# Mutational analysis of a nanobody designed against a HicB family antitoxin

The target is a HicB family antitoxin from a type II toxin-antitoxin system of Chloroflexota, possibly a single domain of the full protein.

Target sequence: MQDTLHFHIERFDDDGVYYVVSGVEIALTTDGETLEEALRNLREAVELYFEGDNLPKLPKIEVNIEVTAEYA

Starting nanobody (VHH) sequence: QVQLVESGGGLVQAGGSLRLSCAASGRTSSLRVMGWFRQAPGKEREFVAAIIVLSGNTYYADSVKGRFTISRDNAKNTVYLQMNSLKPEDTAVYYCAATSRKIVIAGRAAYYDYWGQGTQVTVSS

Here is the predicted structure of the unmutated complex.
């Protein structure tokens, strides 16, 4: 098992703002209407993913968030 | 409720291709993940591919990467599985699956609440 898991967060605004989380090493997805909600759901999802494995500690979570900058 | 209907299965020679379709109907607006699983006789149901509705991101089992492609037509609530370079070990009943859950582990069947009845794919040598 890797020591670090990587996730990508994408922001959408097609009917209100929301954030979609996708795992790189594991096929895990969740979302939230705020970044804080999405990160909270991500932590819960990782805990659920490993619940039966009895790991001495959970892997470190690294998140990549892509932000598009545009001139007004 | 959501209903899923698969089509496109059949008999094909090794090296050939098939395209499976899965039409979703009912309360489809809340679906978050759609995917495909397969089961060969005497084996456990196995993850094949999934697509995340909100982002379009996809996941594949290692055994099918580079050969299978999942895609979705948002206007028709239909998911496709394009299967290329088919091998005899791809022989199985293929099931379409879907979920509206907020947290999903796309490779685990327990996270999917809706299932089709399956379509047989048989790959002859």
């Amino acid at each position: 098992m890797q020591d670090t898991l990587h996730f990508h967060i994408e922001r959408f605004d097609d009917d209100g703002v929301y954030y979609v989380v996708s795992g790189v090493e594991i096929a895990l997805t969740t979302d939230g209407e705020t970044l804080e909600e999405a990160l909270r759901n991500l932590r819960e999802a990782v805990e659920l993913y490993f619940e039966g494995d009895n790991l001495p500690k959970l892997p470190k979570i690294e998140v990549n968030i892509e932000v598009t900058a545009e001139y007004a | 409720q959501v209903q899923l209907v698969e089509s496109g299965g059949g008999l094909v020679q090794a090296g050939g291709s098939l395209r499976l379709s899965c039409a979703a109907s009912g309360r489809t607006s809340s679906l978050r993940v759609m995917g495909w699983f397969r089961q060969a006789p005497g084996k456990e149901r196995e993850f094949v591919a999934a697509i995340i509705v909100l982002s379009g991101n996809t996941y594949y089992a290692d055994s099918v990467k580079g050969r299978f492609t999942i895609s979705r037509d948002n206007a028709k609530n239909t998911v496709y599985l394009q299967m290329n370079s088919l091998k005899p070990e791809d022989t199985a009943v293929y099931y379409c699956a879907a979920t509206s859950r907020k947290i999903v582990i796309a490779g685990r069947a327990a996270y999917y609440d809706y299932w089709g009845q399956g379509t047989q794919v048989t790959v002859s040598s």

The site combines β-strands and a neighboring helical surface. Binder CDR2 lies over target strand residues F12, Y18 and V20, while CDR3 pairs with the backbone of target A27 and T29 and reaches helical residues E44, A45 and Y49. Target D31 and E37 form an acidic patch. Numbering is sequential along each chain and follows no antibody scheme. All structures and effects on binding described here come from calculation, not experiment.

Each candidate is made from, and compared with, the parent sequence, meaning the best design at that point.

## I103->L

Binder I103, in CDR3, rests against target E44 and A45. Its replacement with leucine is predicted to be deleterious and is discarded. Leucine keeps both contacts, but binder K102 loses its salt bridge to target D31, so the altered branching may disturb the adjacent part of the loop.

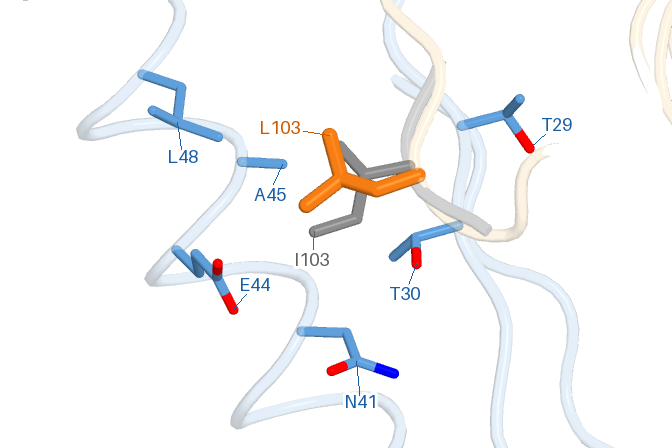
I103->L near target E44 and A45, with the old side chain gray, the new one orange and target residues blue. Throughout, dashed lines are the polar contacts of just the one model drawn; the text counts only contacts that most of the models share.

## N57->T

In CDR2, N57 hydrogen-bonds to target E10 and S22. The threonine candidate is a better predicted binder and becomes the parent sequence. T57 gives up both bonds and only grazes S22, so the contacts do not explain the gain.

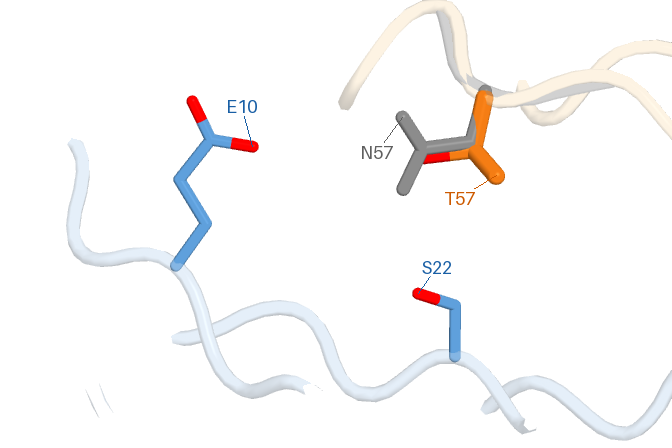
N57->T beside target E10 and S22.

## L54->P + A110->E

L54 in CDR2 lies against target Y18 and V20, whereas A110 in CDR3 has no persistent partner. The calculation favors the pair, and both mutations are carried forward. P54 meets target F12 and Y18, while E110 stays unengaged. Among other shifts, binder K102 trades a backbone hydrogen bond to target T30 for one to D31 and gains a salt bridge to E37. Proline may stiffen CDR2 against the aromatic rings, although neither mutation is tested alone.

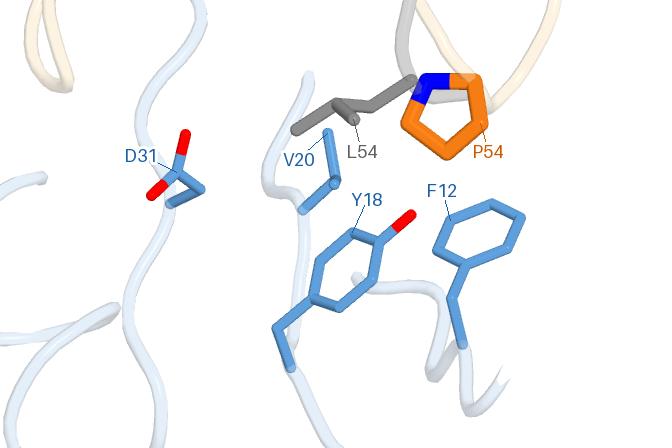
L54->P among target F12, Y18, V20 and D31.

## V33->T + V104->I

Both valines face target T29: V33 in CDR1 brushes it, and V104 in CDR3 packs against it while pairing with its backbone. This candidate is a far poorer predicted binder and is dropped. The T29 contacts persist, but binder K102 loses its salt bridge to target D31. Extra bulk at 104 or polarity at 33 might displace CDR3, though the contacts change little for so large a penalty.

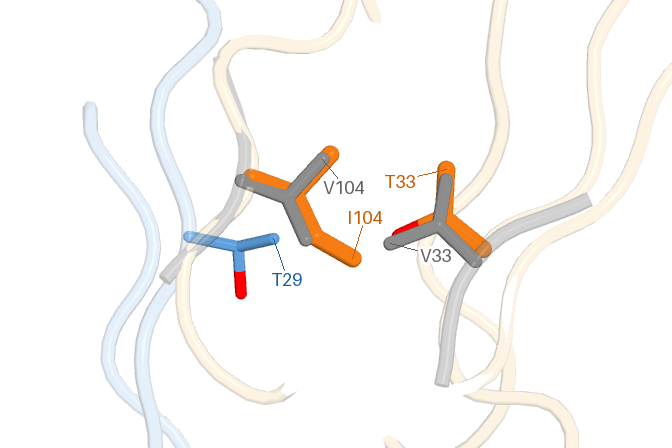
V33->T + V104->I around target T29.

## V104->A + Y111->F

Here V104, the partner of target T29, is shortened, and Y111, a CDR3 residue in marginal contact with target L48, loses its hydroxyl. The combination is disfavored by the calculation, leaving the parent sequence unchanged. A104 retains the backbone bond without the packing, F111 has no stable contact, and binder S55 leaves target F12. Backbone pairing at 104 may need side-chain support, but F111 could share the blame.

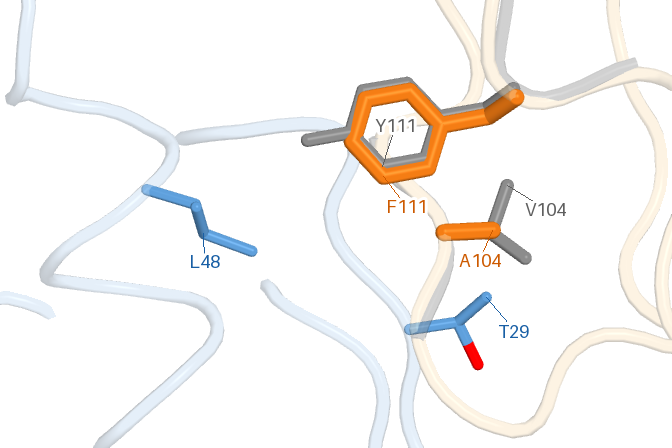
V104->A + Y111->F with target T29 and L48.

## G107->R

G107 in CDR3 sits at the fringe of target A27. Arginine is predicted to be neutral and is not adopted. It does pack against A27, but forms no salt bridge, suggesting that this position has room for a large side chain and little to offer it.

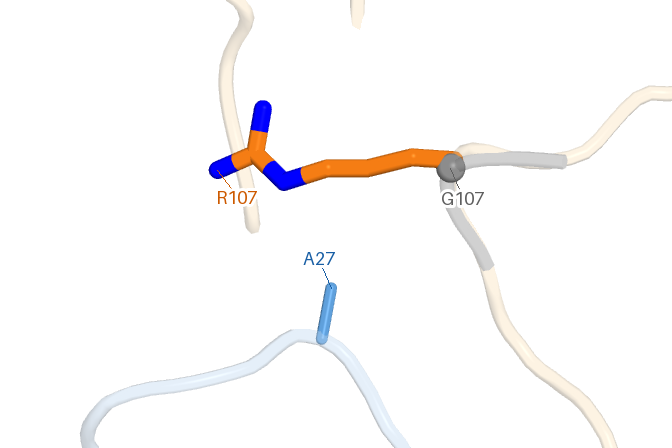
G107->R next to target A27.

## S55->I + A106->I

S55 in CDR2 touches target F12, and A106 in CDR3 contacts target A27 through both packing and backbone pairing. The double mutation is predicted to be beneficial, making this candidate the parent sequence. I55 spans target E10, F12 and V20, and I106 adds target L28 to the existing contacts. New hydrogen bonds join binder T57 to target S22 and binder R108 to the backbone of target L48. Greater burial of nonpolar surface is a plausible cause, although this comparison cannot divide the credit.

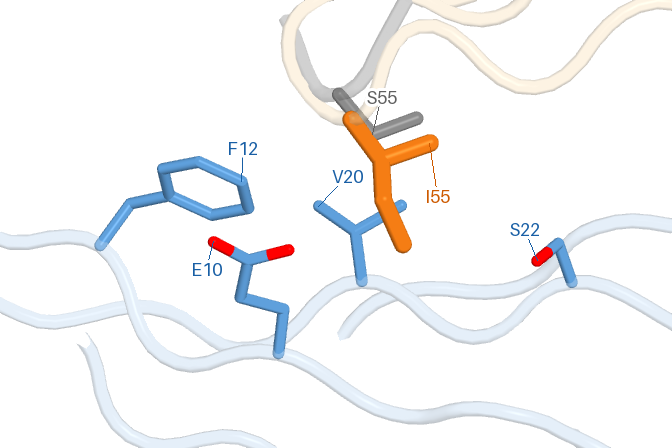
S55->I with target E10, F12, V20 and S22.

## K102->R + I106->M

K102 in CDR3 pairs with the backbone of target D31 and forms salt bridges to D31 and E37, while I106 covers target A27 and L28. Lengthening both gives a poorer predicted binder, which is set aside. These contacts survive, and methionine also reaches target T29, but binder T57 separates from target S22 and binder R32 from target Y18. Those losses, or the cost of ordering a flexible methionine, may outweigh the added packing.

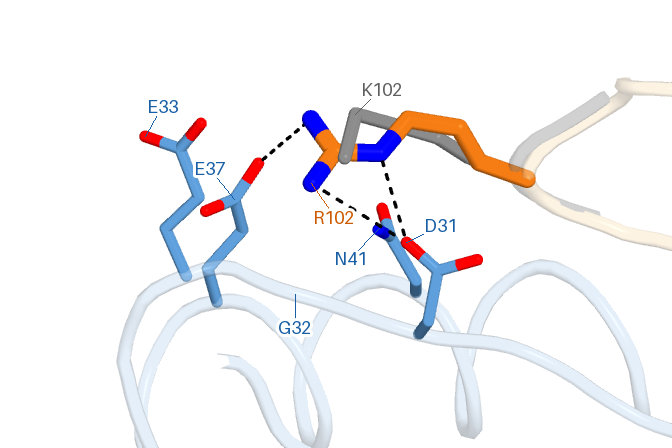
K102->R near target D31, E33 and E37.

## K102->N + I103->Y

K102 engages the acidic patch, and its neighbor I103 fits among target T30, N41, E44 and A45. The calculation strongly disfavors this candidate, and neither mutation is kept. N102 makes backbone hydrogen bonds but no salt bridges. Y103 shifts toward target L28, A45 and L48, and binder R108 loses its bond to L48. The ring probably fits the isoleucine's space poorly, with an uncertain contribution from the lost charge.

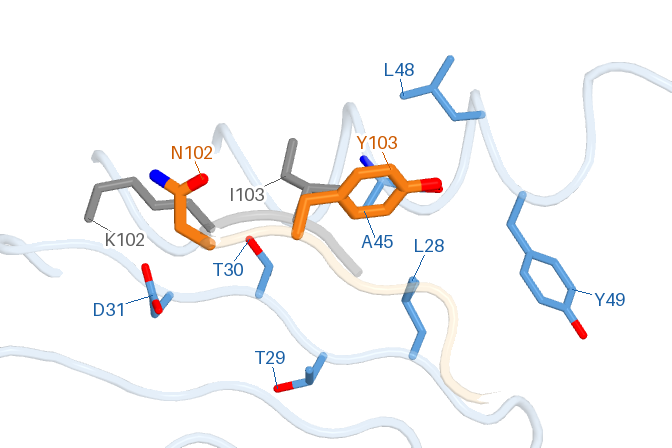
K102->N + I103->Y with target L28, T30, D31, A45 and L48.

## Y59->M + K102->R

Y59 in CDR2 lies across target G23 and A27 and hydrogen-bonds to the G23 backbone; K102 bridges to target D31 and E37. Together the mutations are predicted to be deleterious, so the parent sequence stands. M59 retains only A27, and binder T57 loses target S22. R102 adds a salt bridge to target E33, which apparently cannot offset the loosening of CDR2.

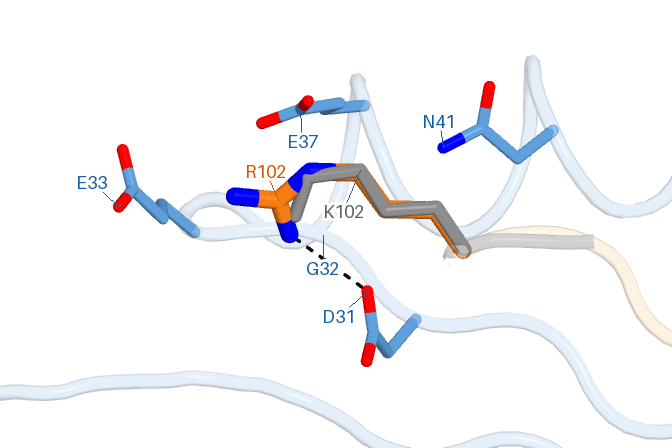
K102->R alongside target D31, E33, E37 and N41.

## V33->F + Y59->M

V33, in light contact with target T29, becomes aromatic, while Y59 gives up the ring that covers target G23 and A27. The result is a much poorer predicted binder and is rejected. The complex cannot be modelled reliably, so no new contacts can be assigned. Crowding by phenylalanine is conceivable but remains conjecture.

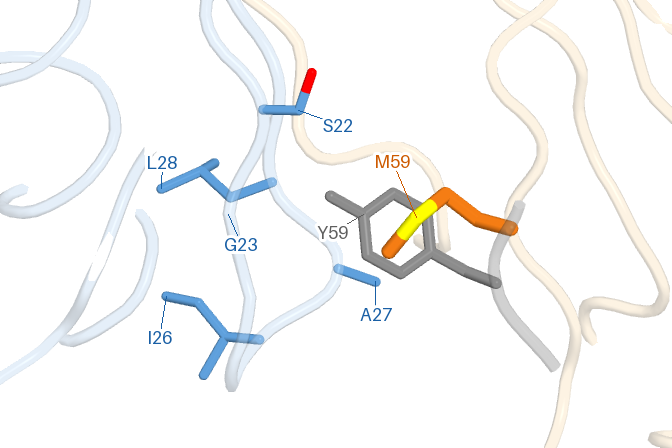
Y59->M with target S22, G23 and A27.

## I52->N + I105->Y

I52 in CDR2 presses against target T29, and I105 in CDR3 against target L48 and Y49. Replacing both is predicted to be strongly deleterious, and the isoleucines stay. N52 hydrogen-bonds to T29, while Y105 contacts target L28 and Y49 and bonds to the A45 backbone. Binder P54, T57 and Y59 each lose a packing partner, although P54 gains another. The new polar bonds seem a poor exchange for close aliphatic fit, perhaps because polar groups must shed water to form them.

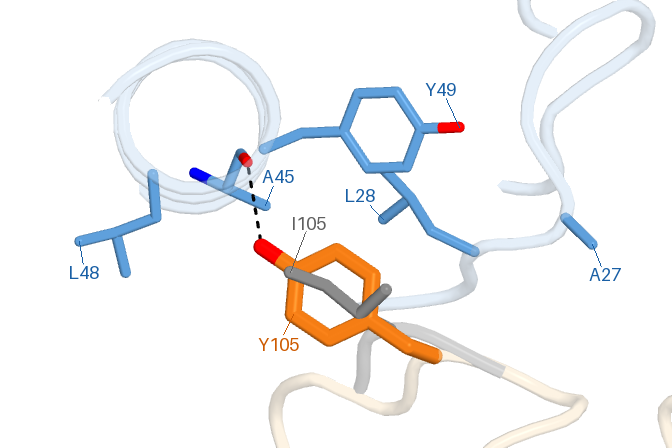
I105->Y among target L28, A45, L48 and Y49.

## I55->W + R108->V

I55 covers target E10, F12 and V20, and R108 in CDR3 hydrogen-bonds to the backbone of target L48 and Y49. This pair is disfavored by the calculation and goes no further. Despite its size, W55 contacts only F12, and V108 makes no lasting contact. Valine's short, nonpolar side chain cannot replace arginine's hydrogen-bond donors, which may account for some of the decline.

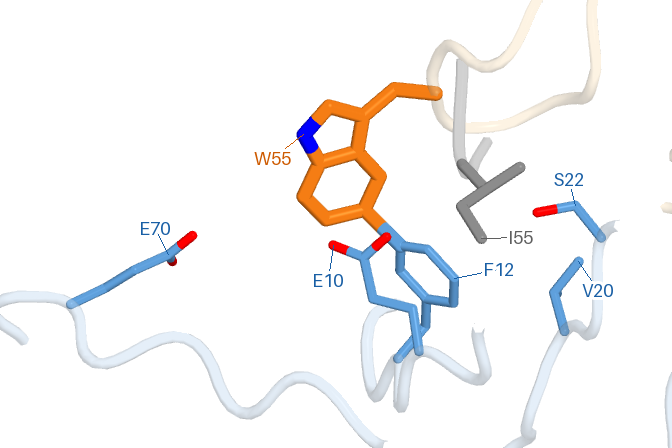
I55->W near target E10, F12 and V20.

## K102->R + I103->R

Arginines replace both K102, at the acidic patch, and I103, which touches target T30, N41, E44 and A45. The candidate is a poorer predicted binder than the parent sequence and is discarded. R102 reproduces the lysine's contacts. R103 forms a salt bridge to E44 but stops packing against E44 and A45, and binder R108 loses its bond to target L48. An exposed ion pair may be worth less than the packing it replaces.

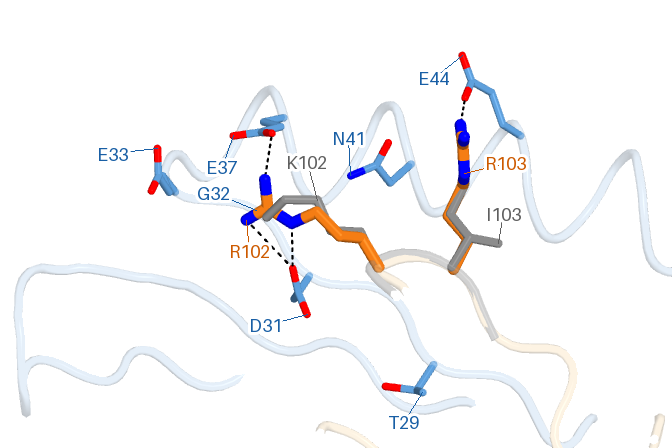
K102->R + I103->R with target D31, E37, N41 and E44.

## I103->R + R108->W

I103, seated between target T30 and the helix, again becomes arginine, now with a mutation of R108, the partner of the target L48 and Y49 backbone. The predicted effect is deleterious, and the parent sequence is retained. R103 once more exchanges helix packing for a salt bridge to target E44, while W108 merely skims L48 and Y49. Either loss could be responsible.

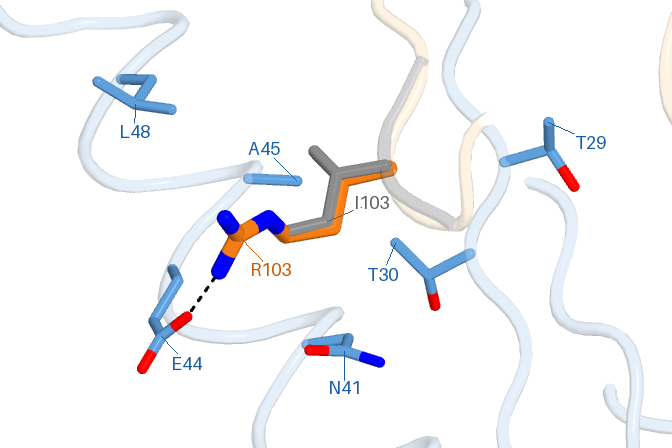
I103->R among target T30, N41, E44 and A45.

## K102->H

This candidate changes only K102, with its salt bridges to target D31 and E37. Histidine is predicted to be neutral, and lysine stays in place. H102 lacks both salt bridges but preserves the backbone pairing and packing with D31 and adds a hydrogen bond to it. The salt bridges therefore appear dispensable when D31 is otherwise well engaged.

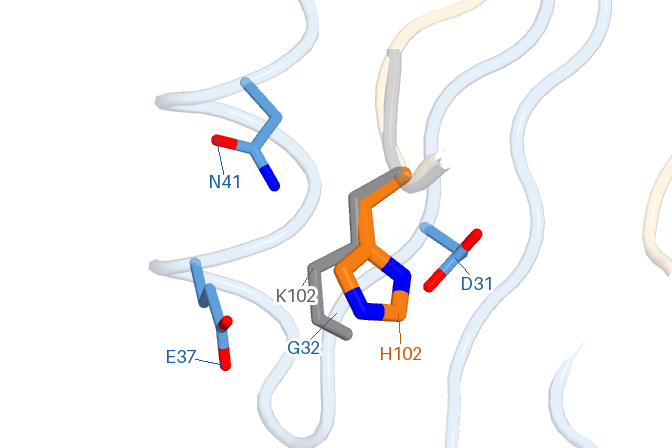
K102->H beside target D31 and E37.

## I55->S + K102->H

I55, which spans target E10, F12 and V20, reverts to serine, and histidine again replaces K102 at the acidic patch. The calculation neither favors nor disfavors the pair, which is not carried forward. S55 keeps only F12, H102 behaves as before, and binder T57 loses target S22. Binder P54 picks up target V20, possibly compensating. Since histidine alone is also neutral, I55 seems to add little here, hinting that I106 supplies more of the earlier predicted gain.

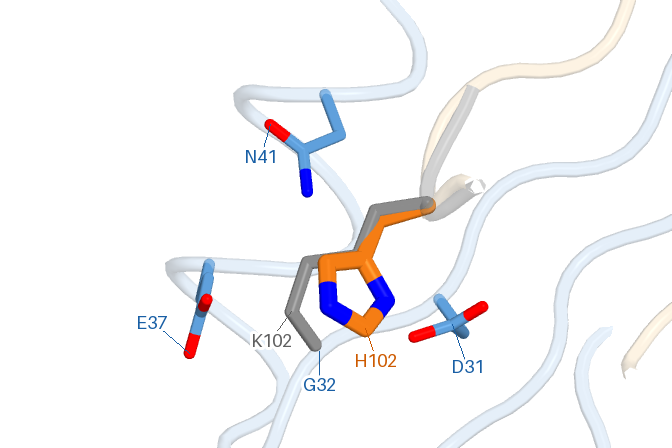
K102->H with target D31, G32, E37 and N41.

## Y59->G + V104->K

Y59 holds target G23 and A27, and V104 lies against target T29. Mutating both is strongly disfavored by the calculation, and the parent sequence remains. G59 has no stable contact, and binder T57 loses target S22. K104 keeps the T29 contacts and forms a salt bridge to target D31, but binder R32 loses its own. Lysine thus seems only to substitute one ion pair for another, while removing tyrosine probably weakens the hold of CDR2.

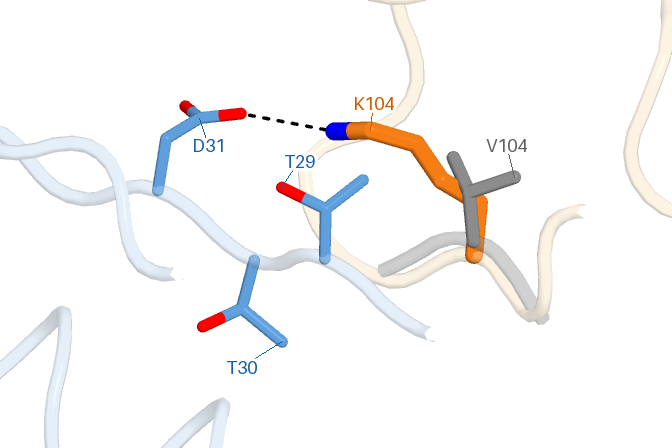
V104->K near target T29, T30 and D31.

## The resulting design

The best design overall carries L54->P + S55->I + N57->T + A106->I + A110->E. It is a far better predicted binder than the starting nanobody, and its interface is modelled with confidence.

Final sequence: QVQLVESGGGLVQAGGSLRLSCAASGRTSSLRVMGWFRQAPGKEREFVAAIIVPIGTTYYADSVKGRFTISRDNAKNTVYLQMNSLKPEDTAVYYCAATSRKIVIIGRAEYYDYWGQGTQVTVSS

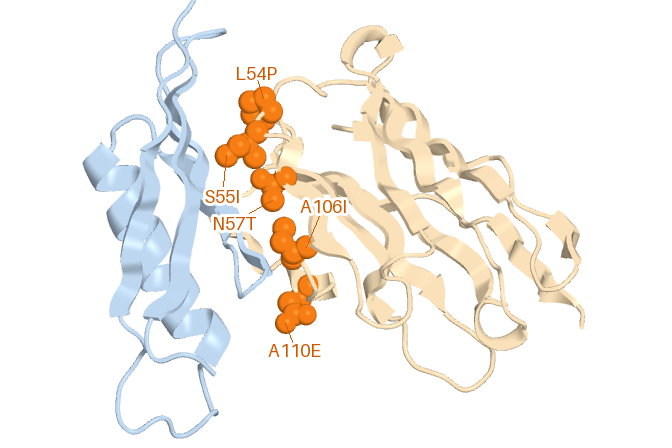
The final complex, with the target pale blue, the binder pale orange and side chains that differ from the start as orange spheres.

## What the predictions favor at this site

The predictions favor a CDR3 that pairs with the target strand, with binder positions 102, 104 and 106 bonding to the backbone of target D31, T29 and A27. Branched aliphatic side chains supply the surrounding packing: isoleucines at 103 and 105 against the helix, valine at 104 over T29, and isoleucine at 106 over A27 and L28. Binder position 102 accepts lysine or histidine, sharing target D31 with binder R32, while arginine at 108 reaches the backbone of target L48 and Y49.

In CDR2, the preferred combination has I52 against target T29, P54 against target F12 and Y18, T57 beside target S22, and Y59 providing both a ring and a hydrogen bond at target G23. Binder positions 55 and 107 appear more tolerant.

The calculation disfavors candidates that replace I103, resize V104, remove Y59 or R108, alter V33, put arginine at 102, or introduce polar groups at 52 and 105. Most of this evidence comes from paired mutations, so individual assignments remain tentative. Across the series, an added salt bridge or hydrogen bond does not improve predicted binding when it comes at the expense of the aliphatic packing in CDR3.